Biochemist: The target is an ArsR/SmtB family transcription factor from Xanthovirga aplysinae, possibly just one domain, and the binder is a nanobody.

Target: MDRLEFQAEFCKCLSDQTRIRMFELLLKNKRMQVSAFQEELQIPQSKTSRHLIYMKNIRVMKAEQDGNAVFYFLNPEYLQLAKDIFRAFKKFEQKQLAK

Starting nanobody: DVQLVESGGGLVQAGGSLRLSCAASGFTFSSYNMYWGRQAPGKGREWVSGISSLFDATAYASSVKGRFTISRDNAKNTLYLQMNNLKPEDTALYYCVKPKGPFAGPSSLSDDLAYWGQGTQVTVSS

Folding the sequences together gives this model.
Amino acid sequence: MDRLEFQAEFCKCLSDQTRIRMFELLLKNKRMQVSAFQEELQIPQSKTSRHLIYMKNIRVMKAEQDGNAVFYFLNPEYLQLAKDIFRAFKKFEQKQLAK
Amino acid sequence: DVQLVESGGGLVQAGGSLRLSCAASGFTFSSYNMYWGRQAPGKGREWVSGISSLFDATAYASSVKGRFTISRDNAKNTLYLQMNNLKPEDTALYYCVKPKGPFAGPSSLSDDLAYWGQGTQVTVSS
Repeated sequence: MDRLEFQAEFCKCLSDQTRIRMFELLLKNKRMQVSAFQEELQIPQSKTSRHLIYMKNIRVMKAEQDGNAVFYFLNPEYLQLAKDIFRAFKKFEQKQLAK
Repeated sequence: DVQLVESGGGLVQAGGSLRLSCAASGFTFSSYNMYWGRQAPGKGREWVSGISSLFDATAYASSVKGRFTISRDNAKNTLYLQMNNLKPEDTALYYCVKPKGPFAGPSSLSDDLAYWGQGTQVTVSS
């Protein structure tokens, strides 16, 4: 996947409210299991798994095995990009809350 | 039906701390900005603090900045207010507030634009 193609896919990934929430959770936590996403977002396992598999397939997220558990985390190659985008989102929201 | 149930109020000496909770139901809690408001004796309602539905962005009235901390637990549908270094002027009925609109700021927390709970009394003695 070339740079422009990845940038387009990354933006498409962020066009979904559930995936934005999943990004936020992984920016707060190093890694999470599917069950942790289900609990935090109050959504079914099937919906949770579909989003995580999609994000893994476009390489925004990675998965690792730790014993019998599978953990998801943000791809380190794009971690700083994600941090910068979400920092901008947070600044915007903070400004709106103060109006 | 939207329900907001505040708890954790009480009598405390100046300089003390309290933690307020608001149990929310009847709506998708994680989708809304949430606020704390208060009404001191003989005064109108005022905005105290807000927390966004996204990114844990927070804002505070100047009178409480640095002393109060708003937080939320979306898994438990609960809003919190940690109040430290309490002052007699913080004496008020404290309300959990849900705006009707998705992008409502403090100016949109009037009775016709927001749901207000029953309140929990905080009394700070000198």

Where does it sit?

Structural biologist: Against a mostly helical surface, including target I20, E24 and K28 and the stretch from F86 to the terminal K99. Numbering is sequential along each chain, not by an antibody scheme. All structures and binding effects here are computed rather than measured, and may be mistaken.

Biochemist: The first mutant has four swaps in the binder's CDR2: S52->H, S53->A, F55->Y and D56->Y. What do the original residues touch?

Structural biologist: On the target, S52 meets L97, the S53 backbone hydrogen-bonds to R21, and D56 pairs with K28 near the like-charged E24. F55 nestles among I20, E24, F86, F89, K90 and E93. The mutant is predicted to bind more weakly. It has no reliable pose, so no swap can be singled out.

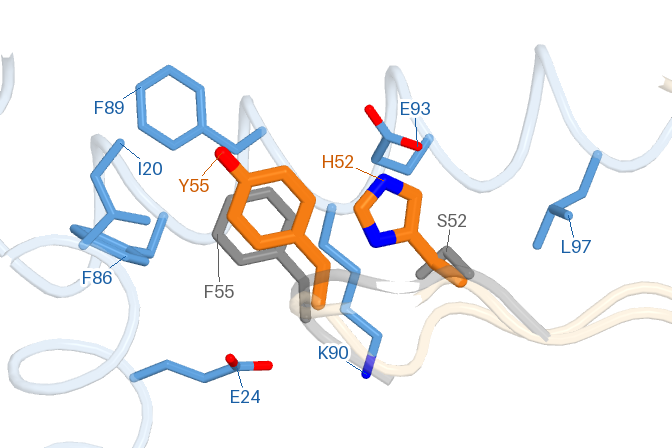
F55->Y and S52->H overlaid on the earlier pose near target F86, F89 and L97, with old side chains gray, new ones orange and target residues blue. Each close-up shows one of several predicted models, with close polar atoms joined by dashes; the text goes by what most predictions agree on, which may be fewer bonds.

Biochemist: What about L54->D with G105->H?

Structural biologist: Binder L54 rests on target R21, and G105, in CDR3, grazes target Q96. The prediction is weaker binding, with placement uncertain. Aspartate may be unwelcome near the target's E24 and E93.

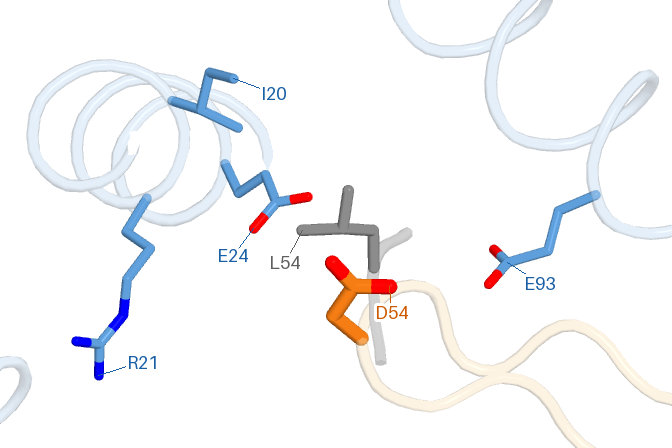
L54->D beside target I20, R21, E24 and E93.

Biochemist: And S52->R, S53->R, L54->P and A57->L?

Structural biologist: The first three contact target L97 or R21, and A57 lies against target K90, E93 and Q94. This one is also predicted to bind more weakly. No dependable pose emerges; three larger side chains and a proline may distort CDR2.

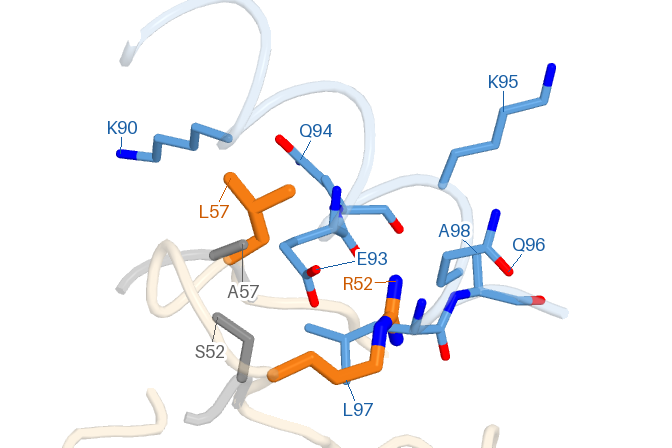
A57->L and S52->R overlaid on the earlier pose near target K90, E93, Q94 and L97.

Biochemist: How about F55->L, A59->F, G105->M and P106->D?

Structural biologist: F55 fills its pocket and G105 skims target Q96. A59 and P106 both touch target L97 and A98, with P106 also reaching K99. Binding is predicted to weaken, and the pose is unresolved. Losing the ring at 55 could contribute.

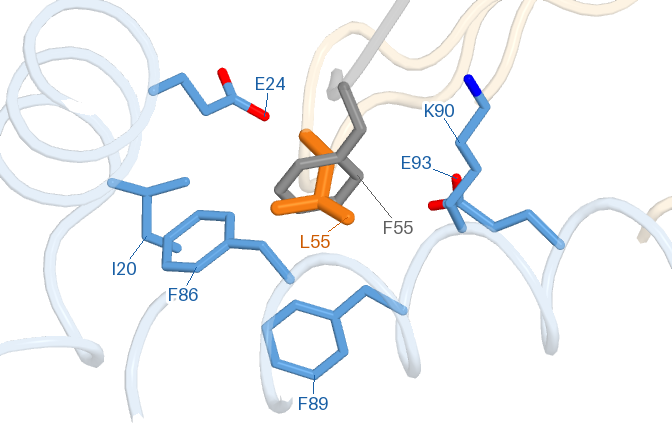
F55->L among target I20, E24, F86, F89, K90 and E93.

Biochemist: What happens with S30->K and P106->R?

Structural biologist: In CDR1, the S30 backbone hydrogen-bonds to target R21, while P106 leans on the target's last three residues. The pair is predicted to bind more tightly and becomes the current lead. K30 only brushes target E39 and E40, but R106 makes a backbone-to-backbone hydrogen bond with L97, as binder S107 does with K99. Binder S52 gains a hydrogen bond to target E93, L54 shifts from R21 to E93, and A59 leaves A98. Unlike proline, arginine has a backbone NH to donate, which may help, though the swaps share the credit.

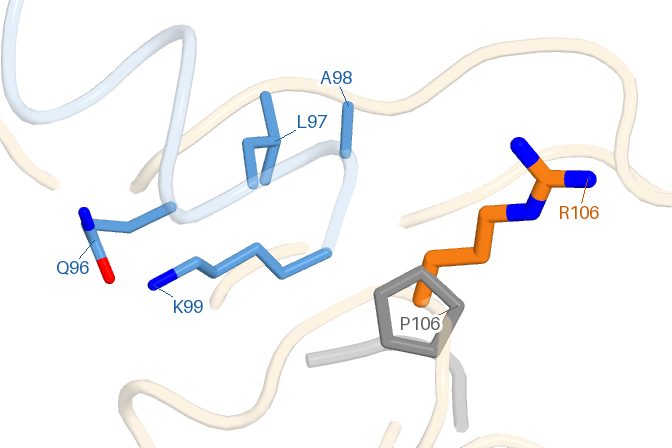
P106->R alongside target Q96, L97, A98 and K99.

Biochemist: What does F55->D do on its own?

Structural biologist: In the current lead, F55 contacts target I20, E24, F86, F89 and K90, and its backbone hydrogen-bonds to E24. The mutant is predicted to bind far more weakly, with no credible pose. Aspartate probably leaves a greasy pocket unfilled while putting negative charge beside E24.

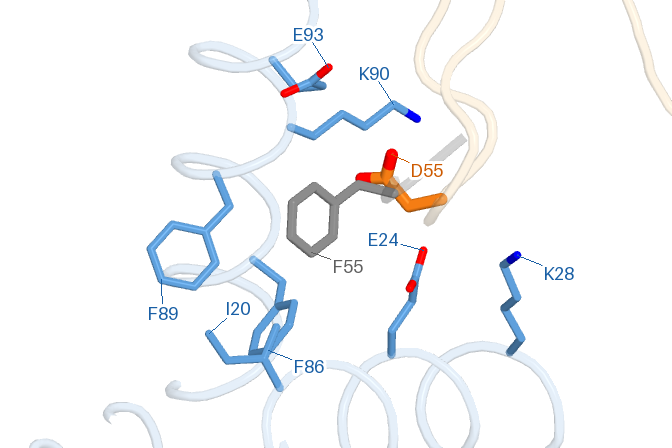
F55->D overlaid on the earlier pose near target I20, E24, F86 and F89.

Biochemist: And F55->D together with L54->N, A57->F and A59->L?

Structural biologist: Around the pocket-filling F55, binder L54 touches target E93, A57 touches E93 and Q94, and A59 touches L97. Much weaker binding is predicted. The pose is undetermined, and the aspartate could account for the loss by itself.

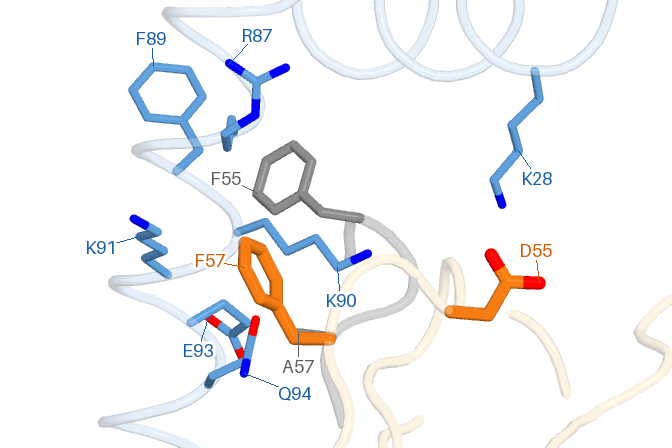
F55->D and A57->F overlaid on the earlier pose near target F89, K90, E93 and Q94.

Biochemist: What about F55->Y alone?

Structural biologist: It replaces the ring lying against target I20, F86, F89 and their charged neighbors. This mutant is predicted to bind more tightly and takes over as the current lead. Y55 keeps that packing and adds target E93, although the backbone hydrogen bond to E24 drops out. Tyrosine plausibly suits a hydrophobic pocket with a polar rim. So the first mutant's trouble likely lay in its other swaps, or their combination.

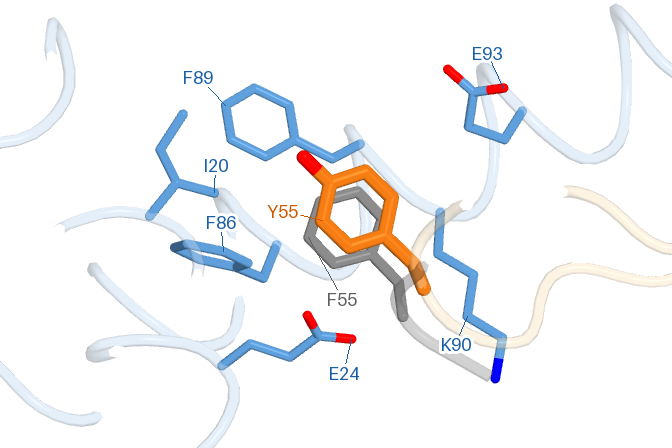
F55->Y among target I20, E24, F86, F89, K90 and E93.

Biochemist: How do S52->K, D56->S, G105->L and S107->D fare?

Structural biologist: S52 hydrogen-bonds to target E93 and touches L97, and S107 bonds to the K99 backbone. D56 just grazes target K90, and G105 the target's tail. The model predicts far weaker binding and cannot settle on a pose. Lysine may be too long for the serine's place at 52, even with a glutamate nearby.

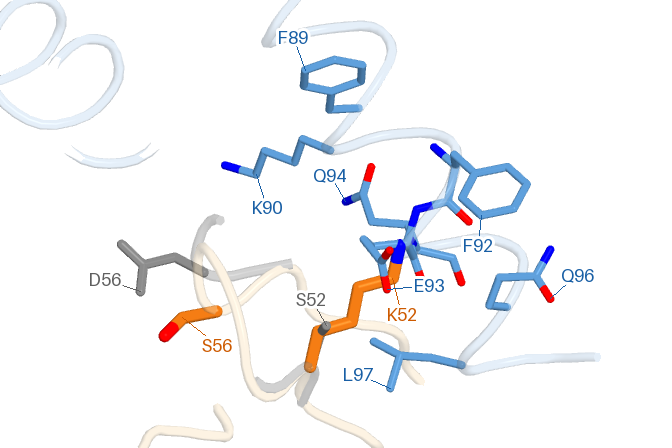
S52->K and D56->S overlaid on the earlier pose near target K90, E93 and L97.

Biochemist: And S52->K with Y55->N, D56->R and T58->I?

Structural biologist: S52 holds target E93, Y55 occupies the pocket, D56 brushes K90, and the T58 backbone hydrogen-bonds to Q94. This too is predicted to bind far more weakly. There is no trustworthy pose, but disturbing both 52 and 55 may cost CDR2 its grip.

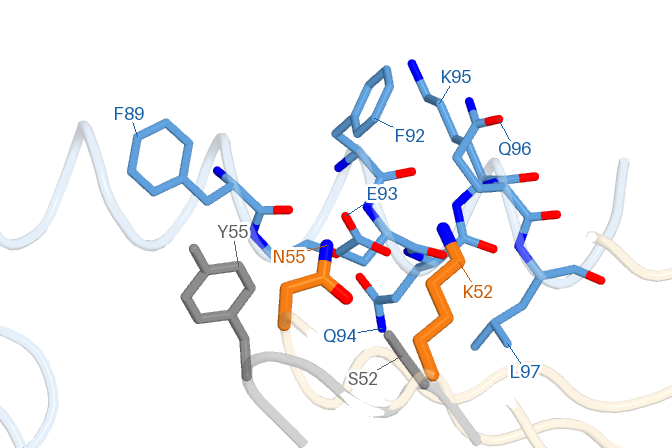
Y55->N and S52->K overlaid on the earlier pose near target F89, K90, E93 and L97.

Biochemist: What of Y55->A and A59->G?

Structural biologist: Y55 spans the pocket from target I20 to E93, and A59 rests on L97. Predicted binding falls sharply, leaving no clear pose. Both swaps remove nonpolar surface, the ring presumably being the greater loss.

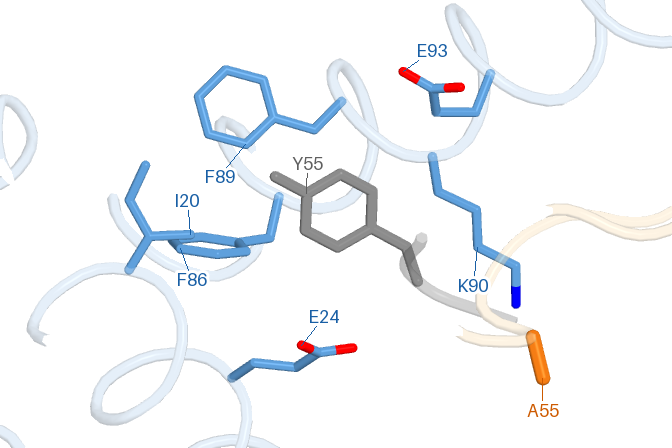
Y55->A overlaid on the earlier pose near target I20, E24, F86 and F89.

Biochemist: What does I51->F do alone?

Structural biologist: Binder I51 makes only glancing contact with target L97. The mutant is predicted to bind far more weakly. F51 touches L97 just as lightly, and binder R106 even gains a hydrogen bond to the target's A98 backbone, so the contacts don't explain the result.

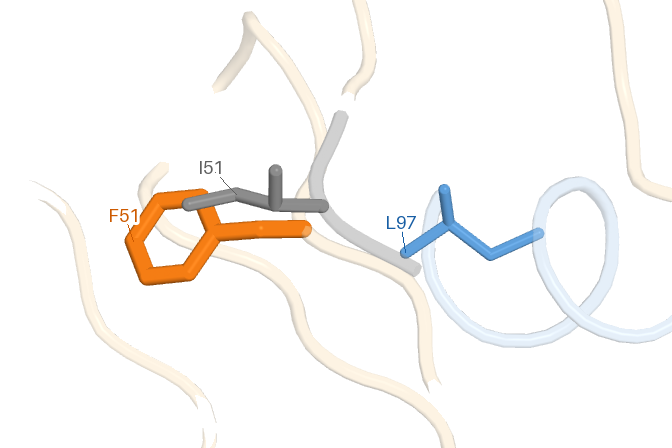
I51->F near target L97.

Biochemist: How about N33->Y, G50->L, Y55->W and A59->G?

Structural biologist: Binder N33 and A59 press on target L97, G50 skims it, and Y55 sits in the pocket. A large drop in binding is predicted, without a convincing pose. The added bulk may crowd out L97 or overfill the pocket.

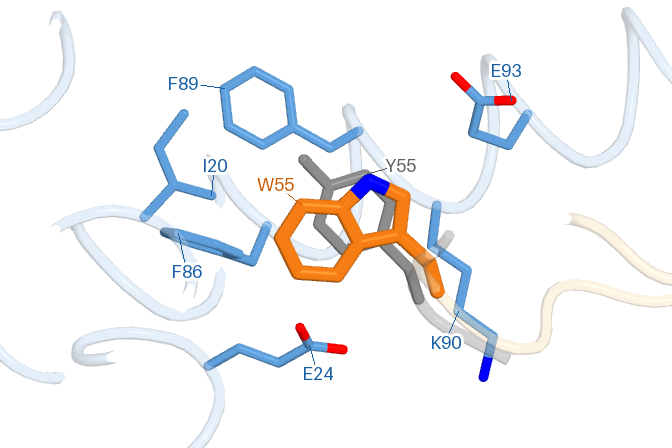
Y55->W overlaid on the earlier pose near target I20, E24, F86 and F89.

Biochemist: And Y35->V, G50->R, Y55->K and R106->F?

Structural biologist: Binder Y35 and, faintly, G50 touch target L97. Y55 fills the pocket, and R106 covers target A98 while pairing with the L97 and K99 backbones. The combination is predicted to bind much more weakly. Its placement is unclear, but removing two aromatic contacts is a plausible cause.

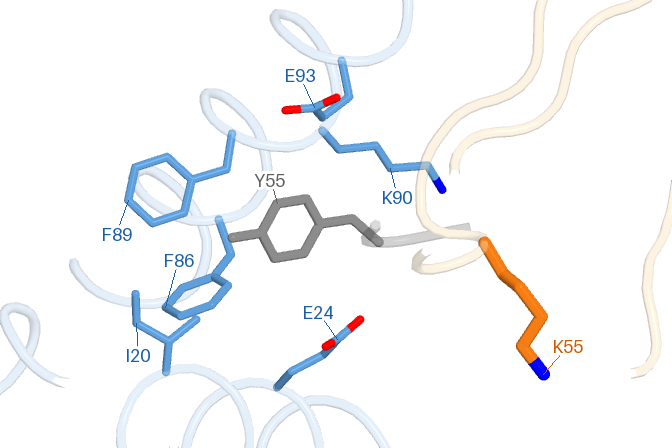
Y55->K overlaid on the earlier pose near target I20, E24, F86 and F89.

Biochemist: What about Y55->W with A59->P?

Structural biologist: The tyrosine lies against target F86 and F89, the alanine against L97. Again the prediction is far weaker binding and an uncertain pose. Tryptophan may be too large, or proline may disrupt the binder's strand; this pair can't separate the two.

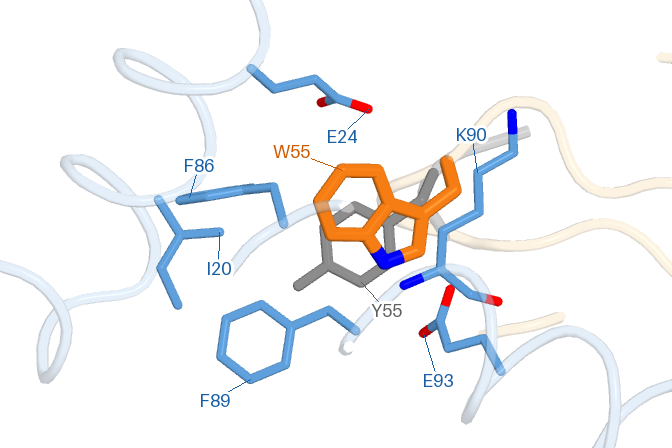
Y55->W among target I20, E24, F86, F89, K90 and E93.

Biochemist: How do I51->F, P102->R, G105->Q and S107->G do together?

Structural biologist: I51 grazes target L97, P102 has no lasting contact, G105 skims target Q96, L97 and K99, and S107 bonds to the K99 backbone. This mutant is predicted to bind more tightly, and all four swaps enter the current lead. Q105 hydrogen-bonds to both the side chain and backbone of target Q96, and lies against Q96 and K99. G107 keeps the backbone pairing with K99, while F51 and R102 add no contacts. Binder K30 now forms a salt bridge with target E40 and S52 packs against E93, though T58 loses its bond to Q94. Glutamine's amide, both donor and acceptor, is a likely contributor, but it isn't isolated, and I51->F was unfavorable alone.

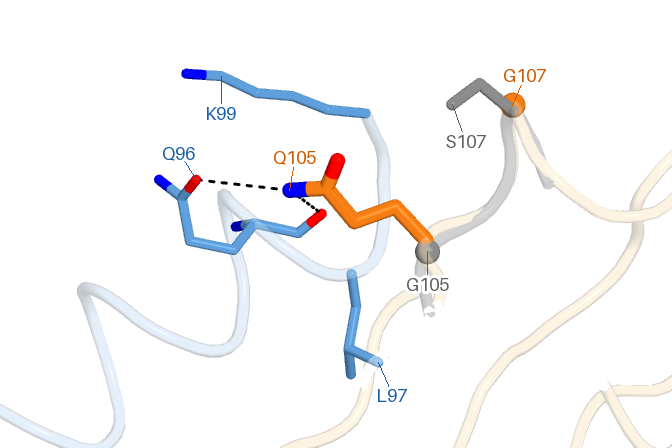
G105->Q and S107->G by target Q96, L97 and K99, with the old binder overlaid on the new pose.

Biochemist: And Y35->N with G107->L?

Structural biologist: Y35 supports target L97, and G107 pairs with the K99 backbone. The mutant is predicted to bind far more weakly, with no well-defined pose. Asparagine may leave L97 exposed, and leucine may not fit where serine and glycine do.

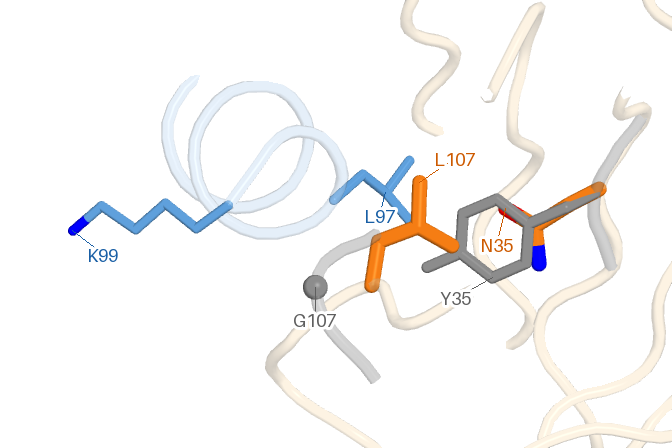
G107->L and Y35->N overlaid on the earlier pose near target L97 and K99.

Biochemist: Which design comes out best overall?

Structural biologist: The one carrying S30->K, I51->F, F55->Y, P102->R, G105->Q, P106->R and S107->G. It is predicted to bind far more tightly than the starting nanobody, with moderate confidence in the modelled interface.

Final nanobody: DVQLVESGGGLVQAGGSLRLSCAASGFTFKSYNMYWGRQAPGKGREWVSGFSSLYDATAYASSVKGRFTISRDNAKNTLYLQMNNLKPEDTALYYCVKPKGRFAQRGSLSDDLAYWGQGTQVTVSS

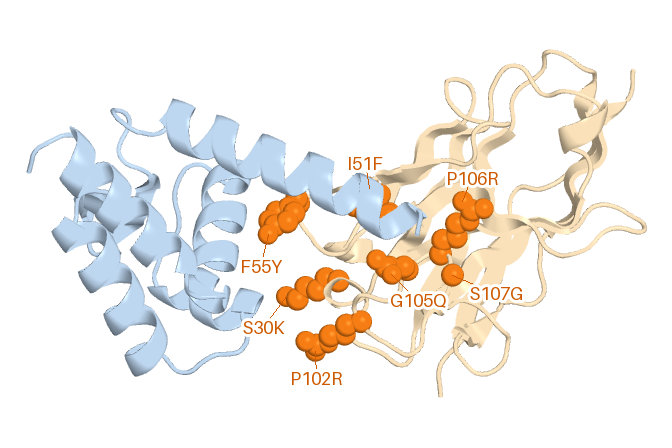
The whole final complex, with the target pale blue, the binder pale orange and side chains that differ from the start as orange spheres.

Biochemist: So what does this target want from a binder?

Structural biologist: The predictions favor an aromatic ring at binder 55, tyrosine over phenylalanine, in the pocket lined by target I20, F86 and F89. They favor cradling target L97 with binder N33, Y35, S52 and A59, with small residues at 52 and 57 beside target E93. In CDR3, the favored design has glutamine at 105 for target Q96, and backbones at 106 and 107 free to pair with L97 and K99. At the edges, binder K30 and D56 meet the opposite charges of target E40 and K28.

The clearest things to avoid are aspartate at 55 and I51->F by itself. Mutants with other nonaromatic residues or tryptophan at 55, bulk at 50, 52 or 57, or a smaller residue at 35 are also predicted to bind more weakly, but those swaps only appear in combinations, so each warning is tentative.